A nanobody for a Roseobacteraceae nucleotidyltransferase domain

A histidine at the very end of the target chain marks one edge of this site, beside a patch of exposed leucines and phenylalanines. The target is a polymerase beta nucleotidyltransferase domain-containing protein from Roseobacteraceae, possibly just one domain of it. Every structure and binding effect here is computed, not measured.

Target: MTRFEVLLEQRRQLHLKAAMAAWQTIHAQLASKGIEHELFGSLAKGDFREHSDIDLMILGKLTWEERAMVRRIAEDTASNAQVALDLFFAEDFNEKKILALLEH

Starting nanobody: QVQLQESGGGLVQPGGSLRLSCAASGSISRLQLWGWYRQTPGNQRELVATILFVGITIYADSLKGRFTISRENAENTVYLQMNSLKPEDTAIYYCKYVKIRSVYSGEGYWGQGTQVTVSS

Modelled complex:
């Protein structure tokens, strides 16, 4: 392994560690508020790679206040960890998106 | 990583009912998208019904009112209740599960299919 390859792997491991810590923080806070949610994507599968994000789905129906709280918790935590976040609310899915996903 | 097992097919007379089941095992997430498809010889599979984990359903127009898709929360199982069956419903019925990876992509898995035959 070249010196360059060693440095890239170290960056990847640090990024993975930051993403896991951010996820654990988000998970604990959302769970304490009774907000149903699910981690998915590469972090959930364990194949986290360069440019990987935290992919988080918020389940159930939420009030405007709950949505704002979830956004604050998840986005602030990810930003502080310098990790990208893709945040989805299940209640926002529509027929077009559902049908497009079915084609995968 | 995900295995699907369909069941509940068989031979039924016109006007009869069948309930198809599809059970998933393996790396299952709570972000579930399910579809039932059917296929006759020489034709492409066609979508019959779909359900998203939040309960949103979509049905093929020609089947409206006769078929109902549902899921069992605790068992990673989706059902297709088929009522008022007609000979033209004769087909192999396939379950599809999509593990959602993002709003734009997922990982699709197919079952082996179960034969439904409607004849007198």
């Amino acid at each position: 392994m070249t010196r360059f390859e060693v440095l890239l792997e170290q960056r990847r491991q640090l990024h993975l560690k930051a993403a896991m810590a951010a996820w654990q923080t988000i998970h604990a806070q959302l769970a304490s508020k009774g907000i149903e949610h699910e981690l998915f994507g590469s972090l959930a599968k364990g194949d986290f790679r360069e440019h990987s994000d935290i992919d988080l789905m918020i389940l159930g129906k939420l009030t405007w206040e709950e949505r704002a709280m979830v956004r604050r918790i998840a986005e602030d935590t990810a930003s502080n960890a310098q990790v990208a976040l893709d945040l989805f609310f299940a209640e926002d899915f529509n027929e077009k998106k559902i049908l497009a996903l079915l084609e995968h | 990583q995900v295995q699907l097992q369909e069941s509940g097919g068989g031979l039924v007379q016109p006007g009869g009912s069948l309930r198809l089941s599809c059970a998933a095992s393996g790396s299952i997430s709570r972000l579930q998208l399910w579809g039932w498809y059917r296929q006759t010889p020489g034709n492409q599979r066609e979508l019959v019904a779909t359900i998203l984990f939040v309960g949103i359903t979509i049905y093929a127009d020609s089947l409206k009112g006769r078929f109902t898709i549902s899921r069992e929360n605790a068992e990673n199982t989706v059902y297709l209740q088929m009522n008022s069956l007609k000979p033209e419903d004769t087909a192999i019925y396939y379950c599809k599960y999509v593990k959602i990876r993002s709003v734009y992509s997922g990982e699709g898995y197919w079952g082996q299919g179960t034969q439904v035959t409607v004849s007198s």

Numbering runs sequentially along each chain, without an antibody scheme. Substitutions are always in the binder, and target residues are labelled as such. At the start, the binder's CDR1 reaches target E38 and F40, CDR2 lies against the helix carrying target I98, and CDR3 meets target F93, L102 and H104.

1. Q: What comes of R to W at position 30, S to G at 102 and V to Y at 103? R30 forms a salt bridge with target E38, S102 grazes the surface, and V103 rests on target F93. A: The variant is expected to be a much stronger binder and becomes the running best. W30 covers target E38, F40 and M57. Y103 packs against target F88, D92 and F93, hydrogen bonding to D92 and the F89 backbone. Larger rings probably bury more of this greasy surface, though no substitution is isolated.

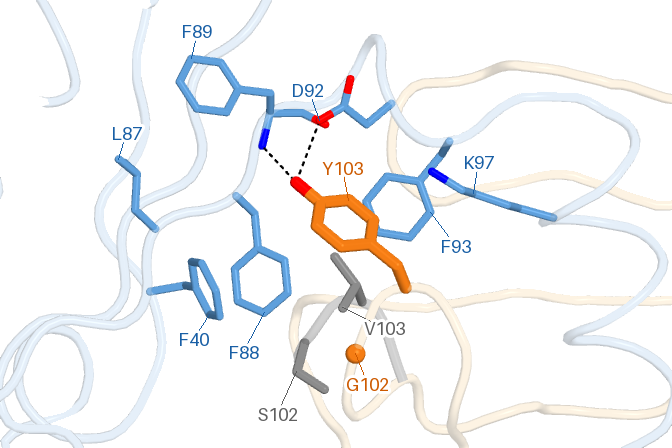
V to Y at 103 and S to G at 102 near target F88, F89, D92 and F93, with old side chains gray, new ones orange and target residues blue. Throughout, dashed lines are the polar contacts of just the one model drawn; only those that persist from model to model count as bonds in the text.

2. Q: How about W to Y at position 30, T to F at 50 and I to W at 100? W30 lies on target E38, F40 and M57, T50 on target L102, and I100 on target F93 and L101. A: A much weaker binder is expected. The complex cannot be modelled reliably, so crowding at 50 and 100 is only a guess.

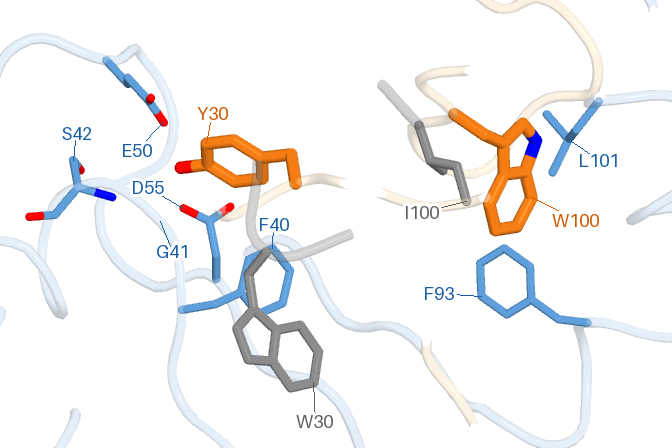
W to Y at 30 and I to W at 100, overlaid on the earlier pose near target F40, F93 and L101.

3. Q: What follows L to M at position 31, V to T at 54 and Y to D at 104? L31 contacts target F40 and M57, V54 brushes target A90, and Y104 leans on target K97. A: This one is expected to be a stronger binder, and all three substitutions carry forward. M31 also reaches target F88, while D104 forms a salt bridge with target K97 and a backbone hydrogen bond to target H104. T54 remains peripheral. Methionine's reach and the charge pairing may both help.

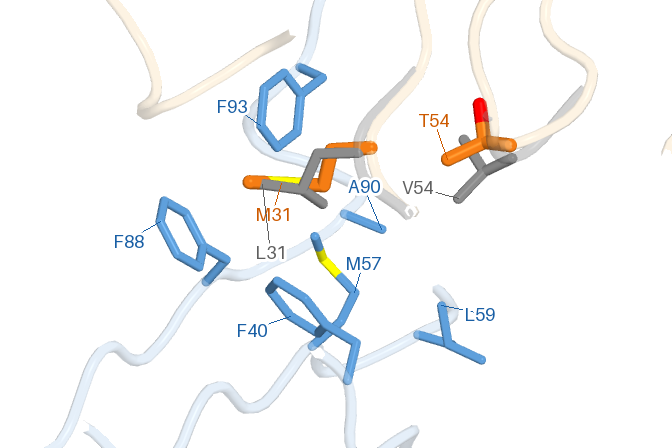
L to M at 31 and V to T at 54, with target F40, M57, F88 and A90.

4. Q: What about G to K at position 102, Y to T at 103 and G to D at 108? Both glycines skim the target, while Y103 contacts target F88, F89, D92, F93 and K97. A: The expectation is a far weaker binder, so the running best stands. T103 keeps only target D92, and neither new charge finds a partner. Losing the ring likely leaves the target's phenylalanines less covered.

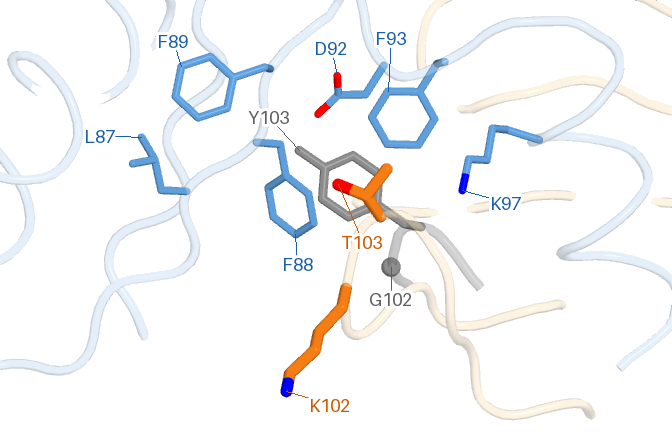
Y to T at 103 and G to K at 102, with target F88, D92 and F93.

5. Q: How do I to L at position 28, L to F at 33 and L to I at 52 fare? I28 grazes target K45, L33 sits on target I98, L101 and L102, and L52 on target F93 and I98. A: They are expected to make a weaker binder and are dropped. L28 gains a backbone hydrogen bond to target K45, but F33 trades target L102 for F93, and I52 loses F93. Binder L47 also leaves target L102, suggesting a poorer fit against the helix.

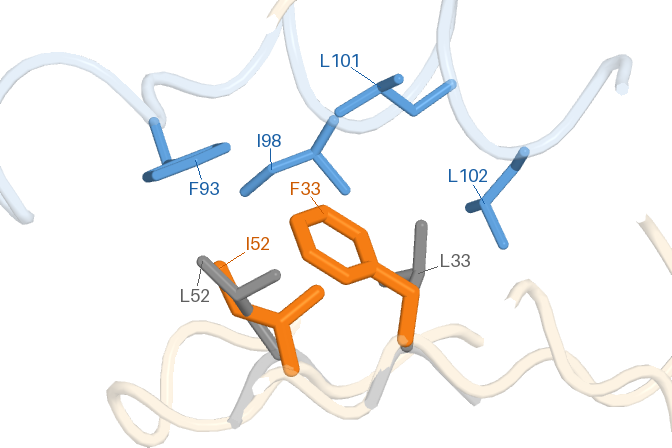
L to F at 33 and L to I at 52, with target F93, I98, L101 and L102.

6. Q: And L to F at position 33, R to Q at 101 and Y to H at 103? L33 rests on the target helix, R101 brushes target F88, and Y103 bonds to the target F89 backbone. A: Expect a much weaker binder. F33 keeps leucine's partners this time, and Q101 has no lasting contact. H103 bonds to target D86 and K97 but loses F89, D92 and F93. Binder L52 and F53 leave target F93 too, which may explain the cost.

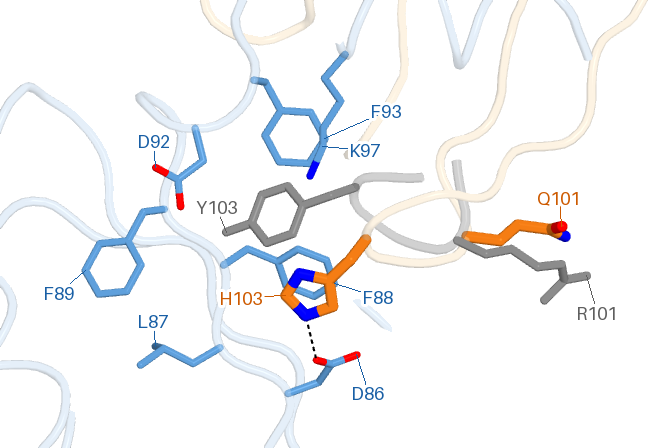
Y to H at 103 and R to Q at 101, with target D86, F88 and K97.

7. Q: What happens with L to M at position 33, W to L at 34 and R to F at 101? L33 contacts target I98, L101 and L102, while W34 and R101 hardly meet the target. A: The result is expected to be a far weaker binder. No dependable pose emerges, so contacts cannot say why.

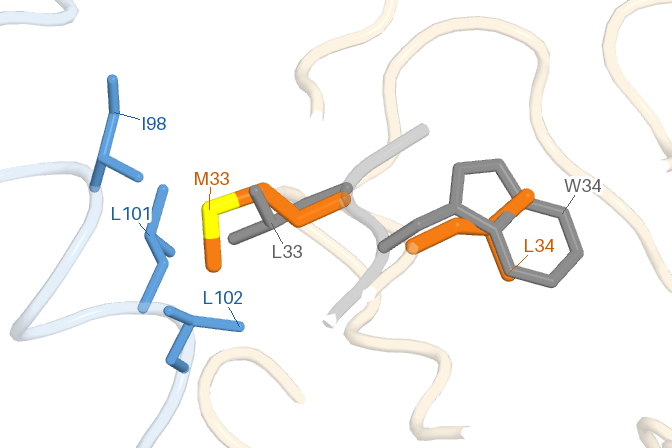
L to M at 33 and W to L at 34, overlaid on the earlier pose near target I98, L101 and L102.

8. Q: Where do W to R at position 30, Y to P at 103 and S to D at 105 lead? W30 covers target E38, F40 and M57, Y103 spans target F88 and F93, and S105 skims target L101 and H104. A: To what is expected to be a much weaker binder. R30 regains its salt bridge with target E38 but leaves F40 and M57. P103 touches target F40, F88 and F93, yet loses the F89 bond. The binder shifts toward target L59, apparently a poorer seat.

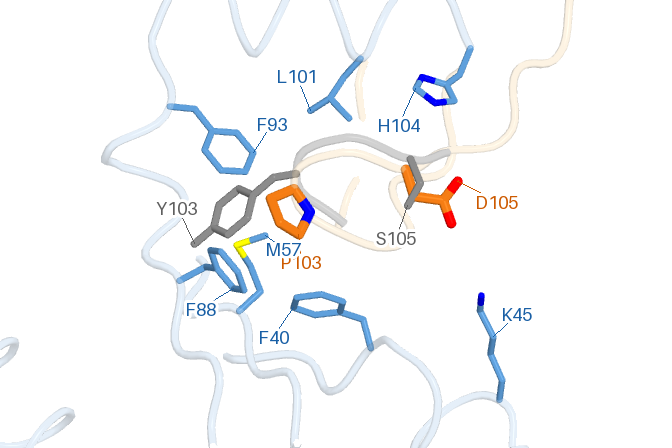
Y to P at 103 and S to D at 105, with the old binder overlaid on the new pose near target F40, F88, F93 and H104.

9. Q: What of G to F at position 35, Y to W at 103 and D to S at 104? G35 grazes target L102, Y103 bonds to target F89, and D104 pairs with target K97. A: A far weaker binder is expected, with no trustworthy pose. Added bulk or the removal of polar partners could be responsible.

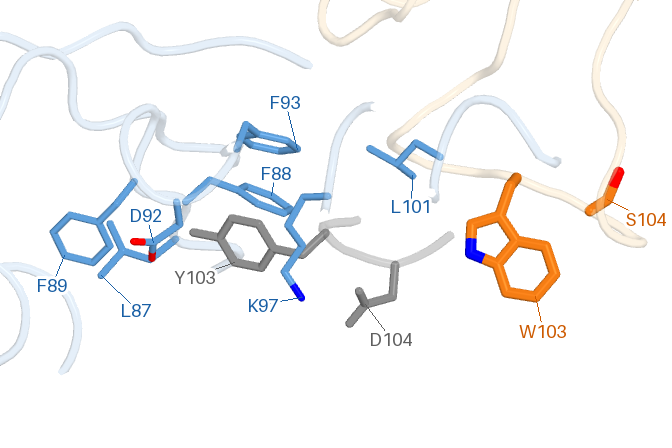
Y to W at 103 and D to S at 104, overlaid on the earlier pose near target F89, F93 and K97.

10. Q: How about I to F at position 100, G to S at 106 and G to A at 108? I100 lies on target F93 and L101, and both glycines brush target H104. A: This variant is expected to be a much weaker binder. F100 keeps the same partners, but V98 loses target L102 and D104 loses its bond to target H104. The loop may need its glycines to settle against the target's tail.

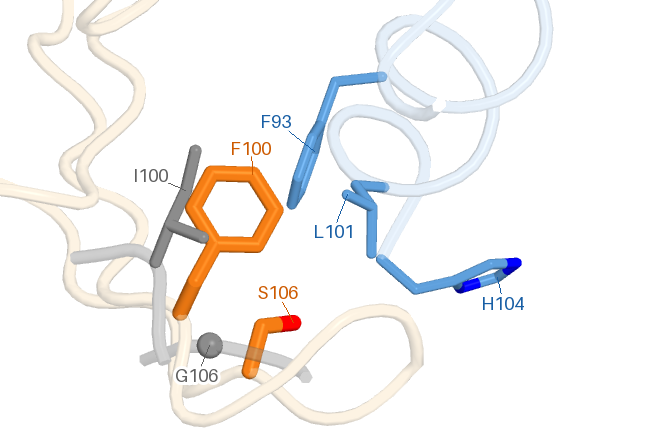
I to F at 100 and G to S at 106, with target F93, L101 and H104.

11. Q: What comes of I to Y at position 58, G to N at 102 and G to L at 106? I58 contacts target E95, I98 and L99, while the glycines skim target L101. A: Together they are expected to give a far weaker binder. Y58 hydrogen bonds to target E95 but gives up I98, and N102 and L106 make no stable contact. W30 and M31 both lose target M57, suggesting that the whole binder shifts.

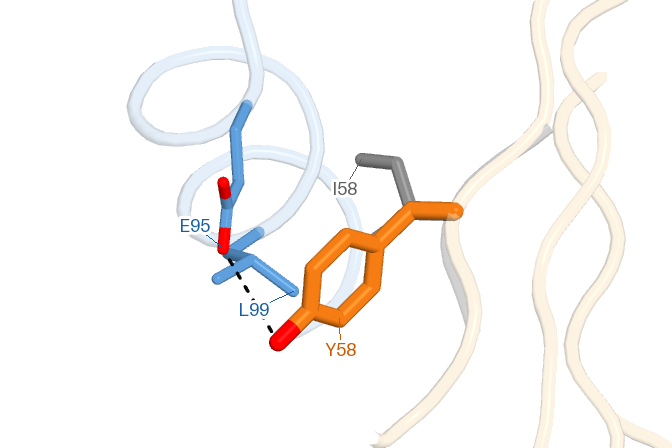
I to Y at 58, with the old binder overlaid on the new pose near target E95 and L99.

12. Q: What about restoring starting residues, with W to R at position 30, G to S at 102 and Y to V at 103? W30 and Y103 cover the target's phenylalanines, and G102 grazes them. A: A much weaker binder is the expectation. R30 pairs with target E38 and touches F40 but misses M57. V103 keeps only target F93 and K97. The salt bridge seems not to repay the lost packing.

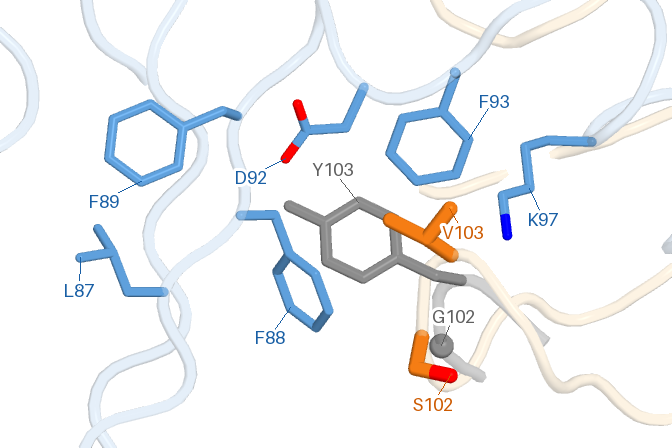
Y to V at 103 and G to S at 102, with target F88, F89, F93 and K97.

13. Q: How do G to D at position 102, Y to N at 103 and G to H at 108 fare? G102 skims target F88, Y103 packs on target F88 and F93, and G108 brushes target H104. A: They are expected to yield a weaker binder. N103 bonds to target D92 and K97 but leaves the phenylalanines, while K96 and D104 lose their bonds to target H104. H108 settles against target L101 through H104, perhaps offsetting some of the loss.

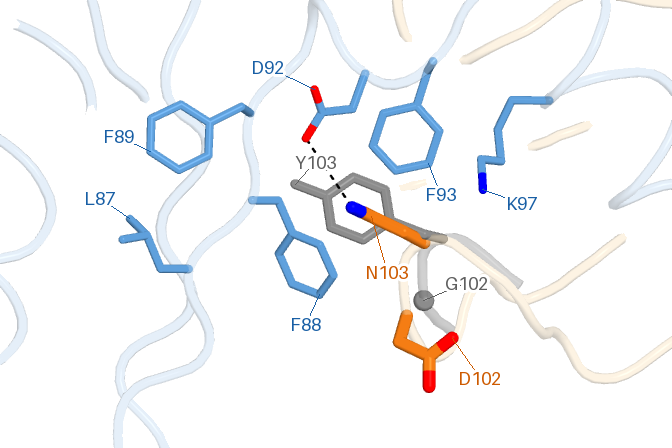
Y to N at 103 and G to D at 102, with target F88, D92, F93 and K97.

14. Q: What follows L to I at position 33, V to P at 98 and S to Y at 105? L33 and V98 both rest on target L102, and S105 grazes target L101 and H104. A: The variant is expected to be a far weaker binder, and its placement is uncertain. Proline may distort the base of CDR3, but there are no contacts to check.

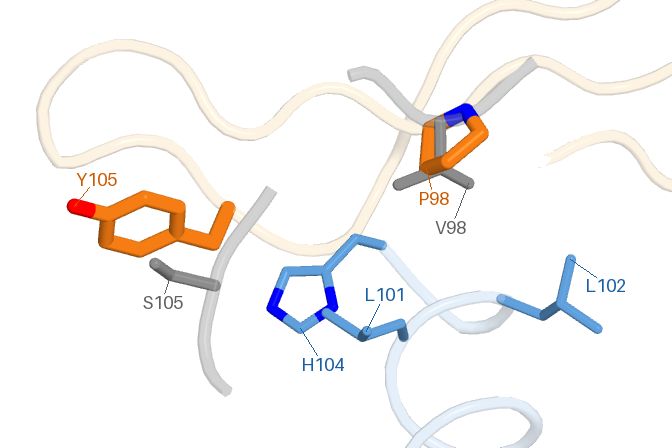
S to Y at 105 and V to P at 98, overlaid on the earlier pose near target L101, L102 and H104.

15. Q: And L to I at position 52, G to F at 102 and Y to F at 103? L52 touches target F93 and I98, G102 skims target F88, and Y103 bonds to target F89. A: Expect a much weaker binder. I52 holds both partners, but F103 has no persistent contact. The missing hydroxyl may release the loop, or bulk at 102 may displace it.

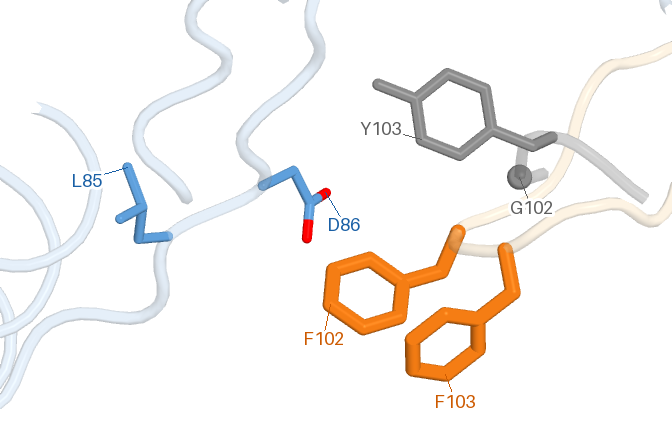
Y to F at 103 and G to F at 102, with the old binder overlaid on the new pose near target L85 and D86.

16. Q: What happens with L to V at position 52, D to Y at 104 and G to L at 106? L52 contacts target F93 and I98, D104 binds target K97 and H104, and G106 grazes target L101 and H104. A: This is expected to be a far weaker binder. V52 loses target F93, and L106 packs on target L101 and H104. Y104 gives up the salt bridge and takes over Y103's bond to target F89, hinting at an unfavorable loop rearrangement.

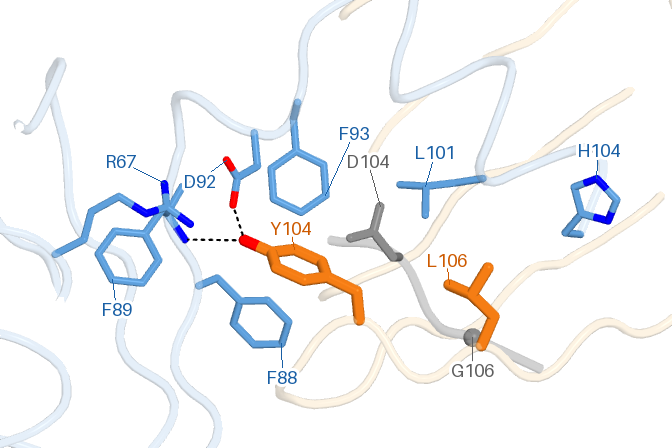
D to Y at 104 and G to L at 106, with the old binder overlaid on the new pose near target F89, D92, F93 and H104.

The overall best is variant 3, carrying W30, M31, T54, G102, Y103 and D104. It is expected to be a much stronger binder than the start, though its modelled interface is only moderately confident.

Final nanobody: QVQLQESGGGLVQPGGSLRLSCAASGSISWMQLWGWYRQTPGNQRELVATILFTGITIYADSLKGRFTISRENAENTVYLQMNSLKPEDTAIYYCKYVKIRGYDSGEGYWGQGTQVTVSS

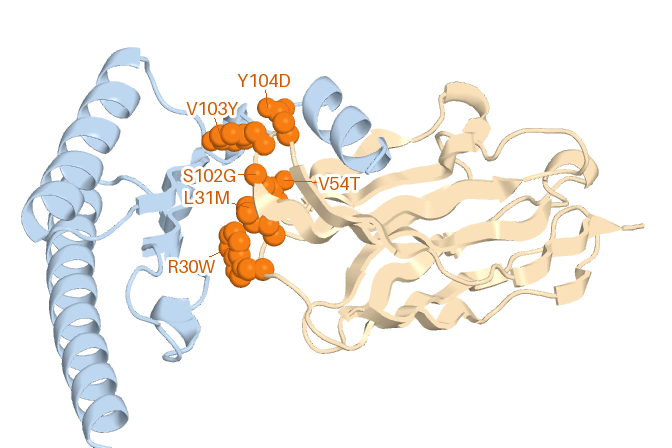
The final complex, with the target pale blue, the binder pale orange and side chains that differ from the start as orange spheres.

What does this target want? With the caveat that substitutions always came in groups, the predictions favor broad hydrophobic cover with a few polar anchors. Binder W30, M31 and F53 supply large nonpolar side chains around target F40, M57, F88 and F93. Aliphatic residues at binder positions 33, 47, 52, 56, 58, 98 and 100 fit the target helix carrying I98, L101 and L102. Tyrosine at 103 offers both a ring for the target's phenylalanines and a hydrogen bond to its F89 backbone, and every variant replacing it ranks lower. Binder D104 complements target K97, while binder K96 bonds to the backbone of the target's tail. The predictions argue against trading W30 for arginine, reshaping the leucines at 33 and 52, or adding side chains to the CDR3 glycines at 102, 106 and 108.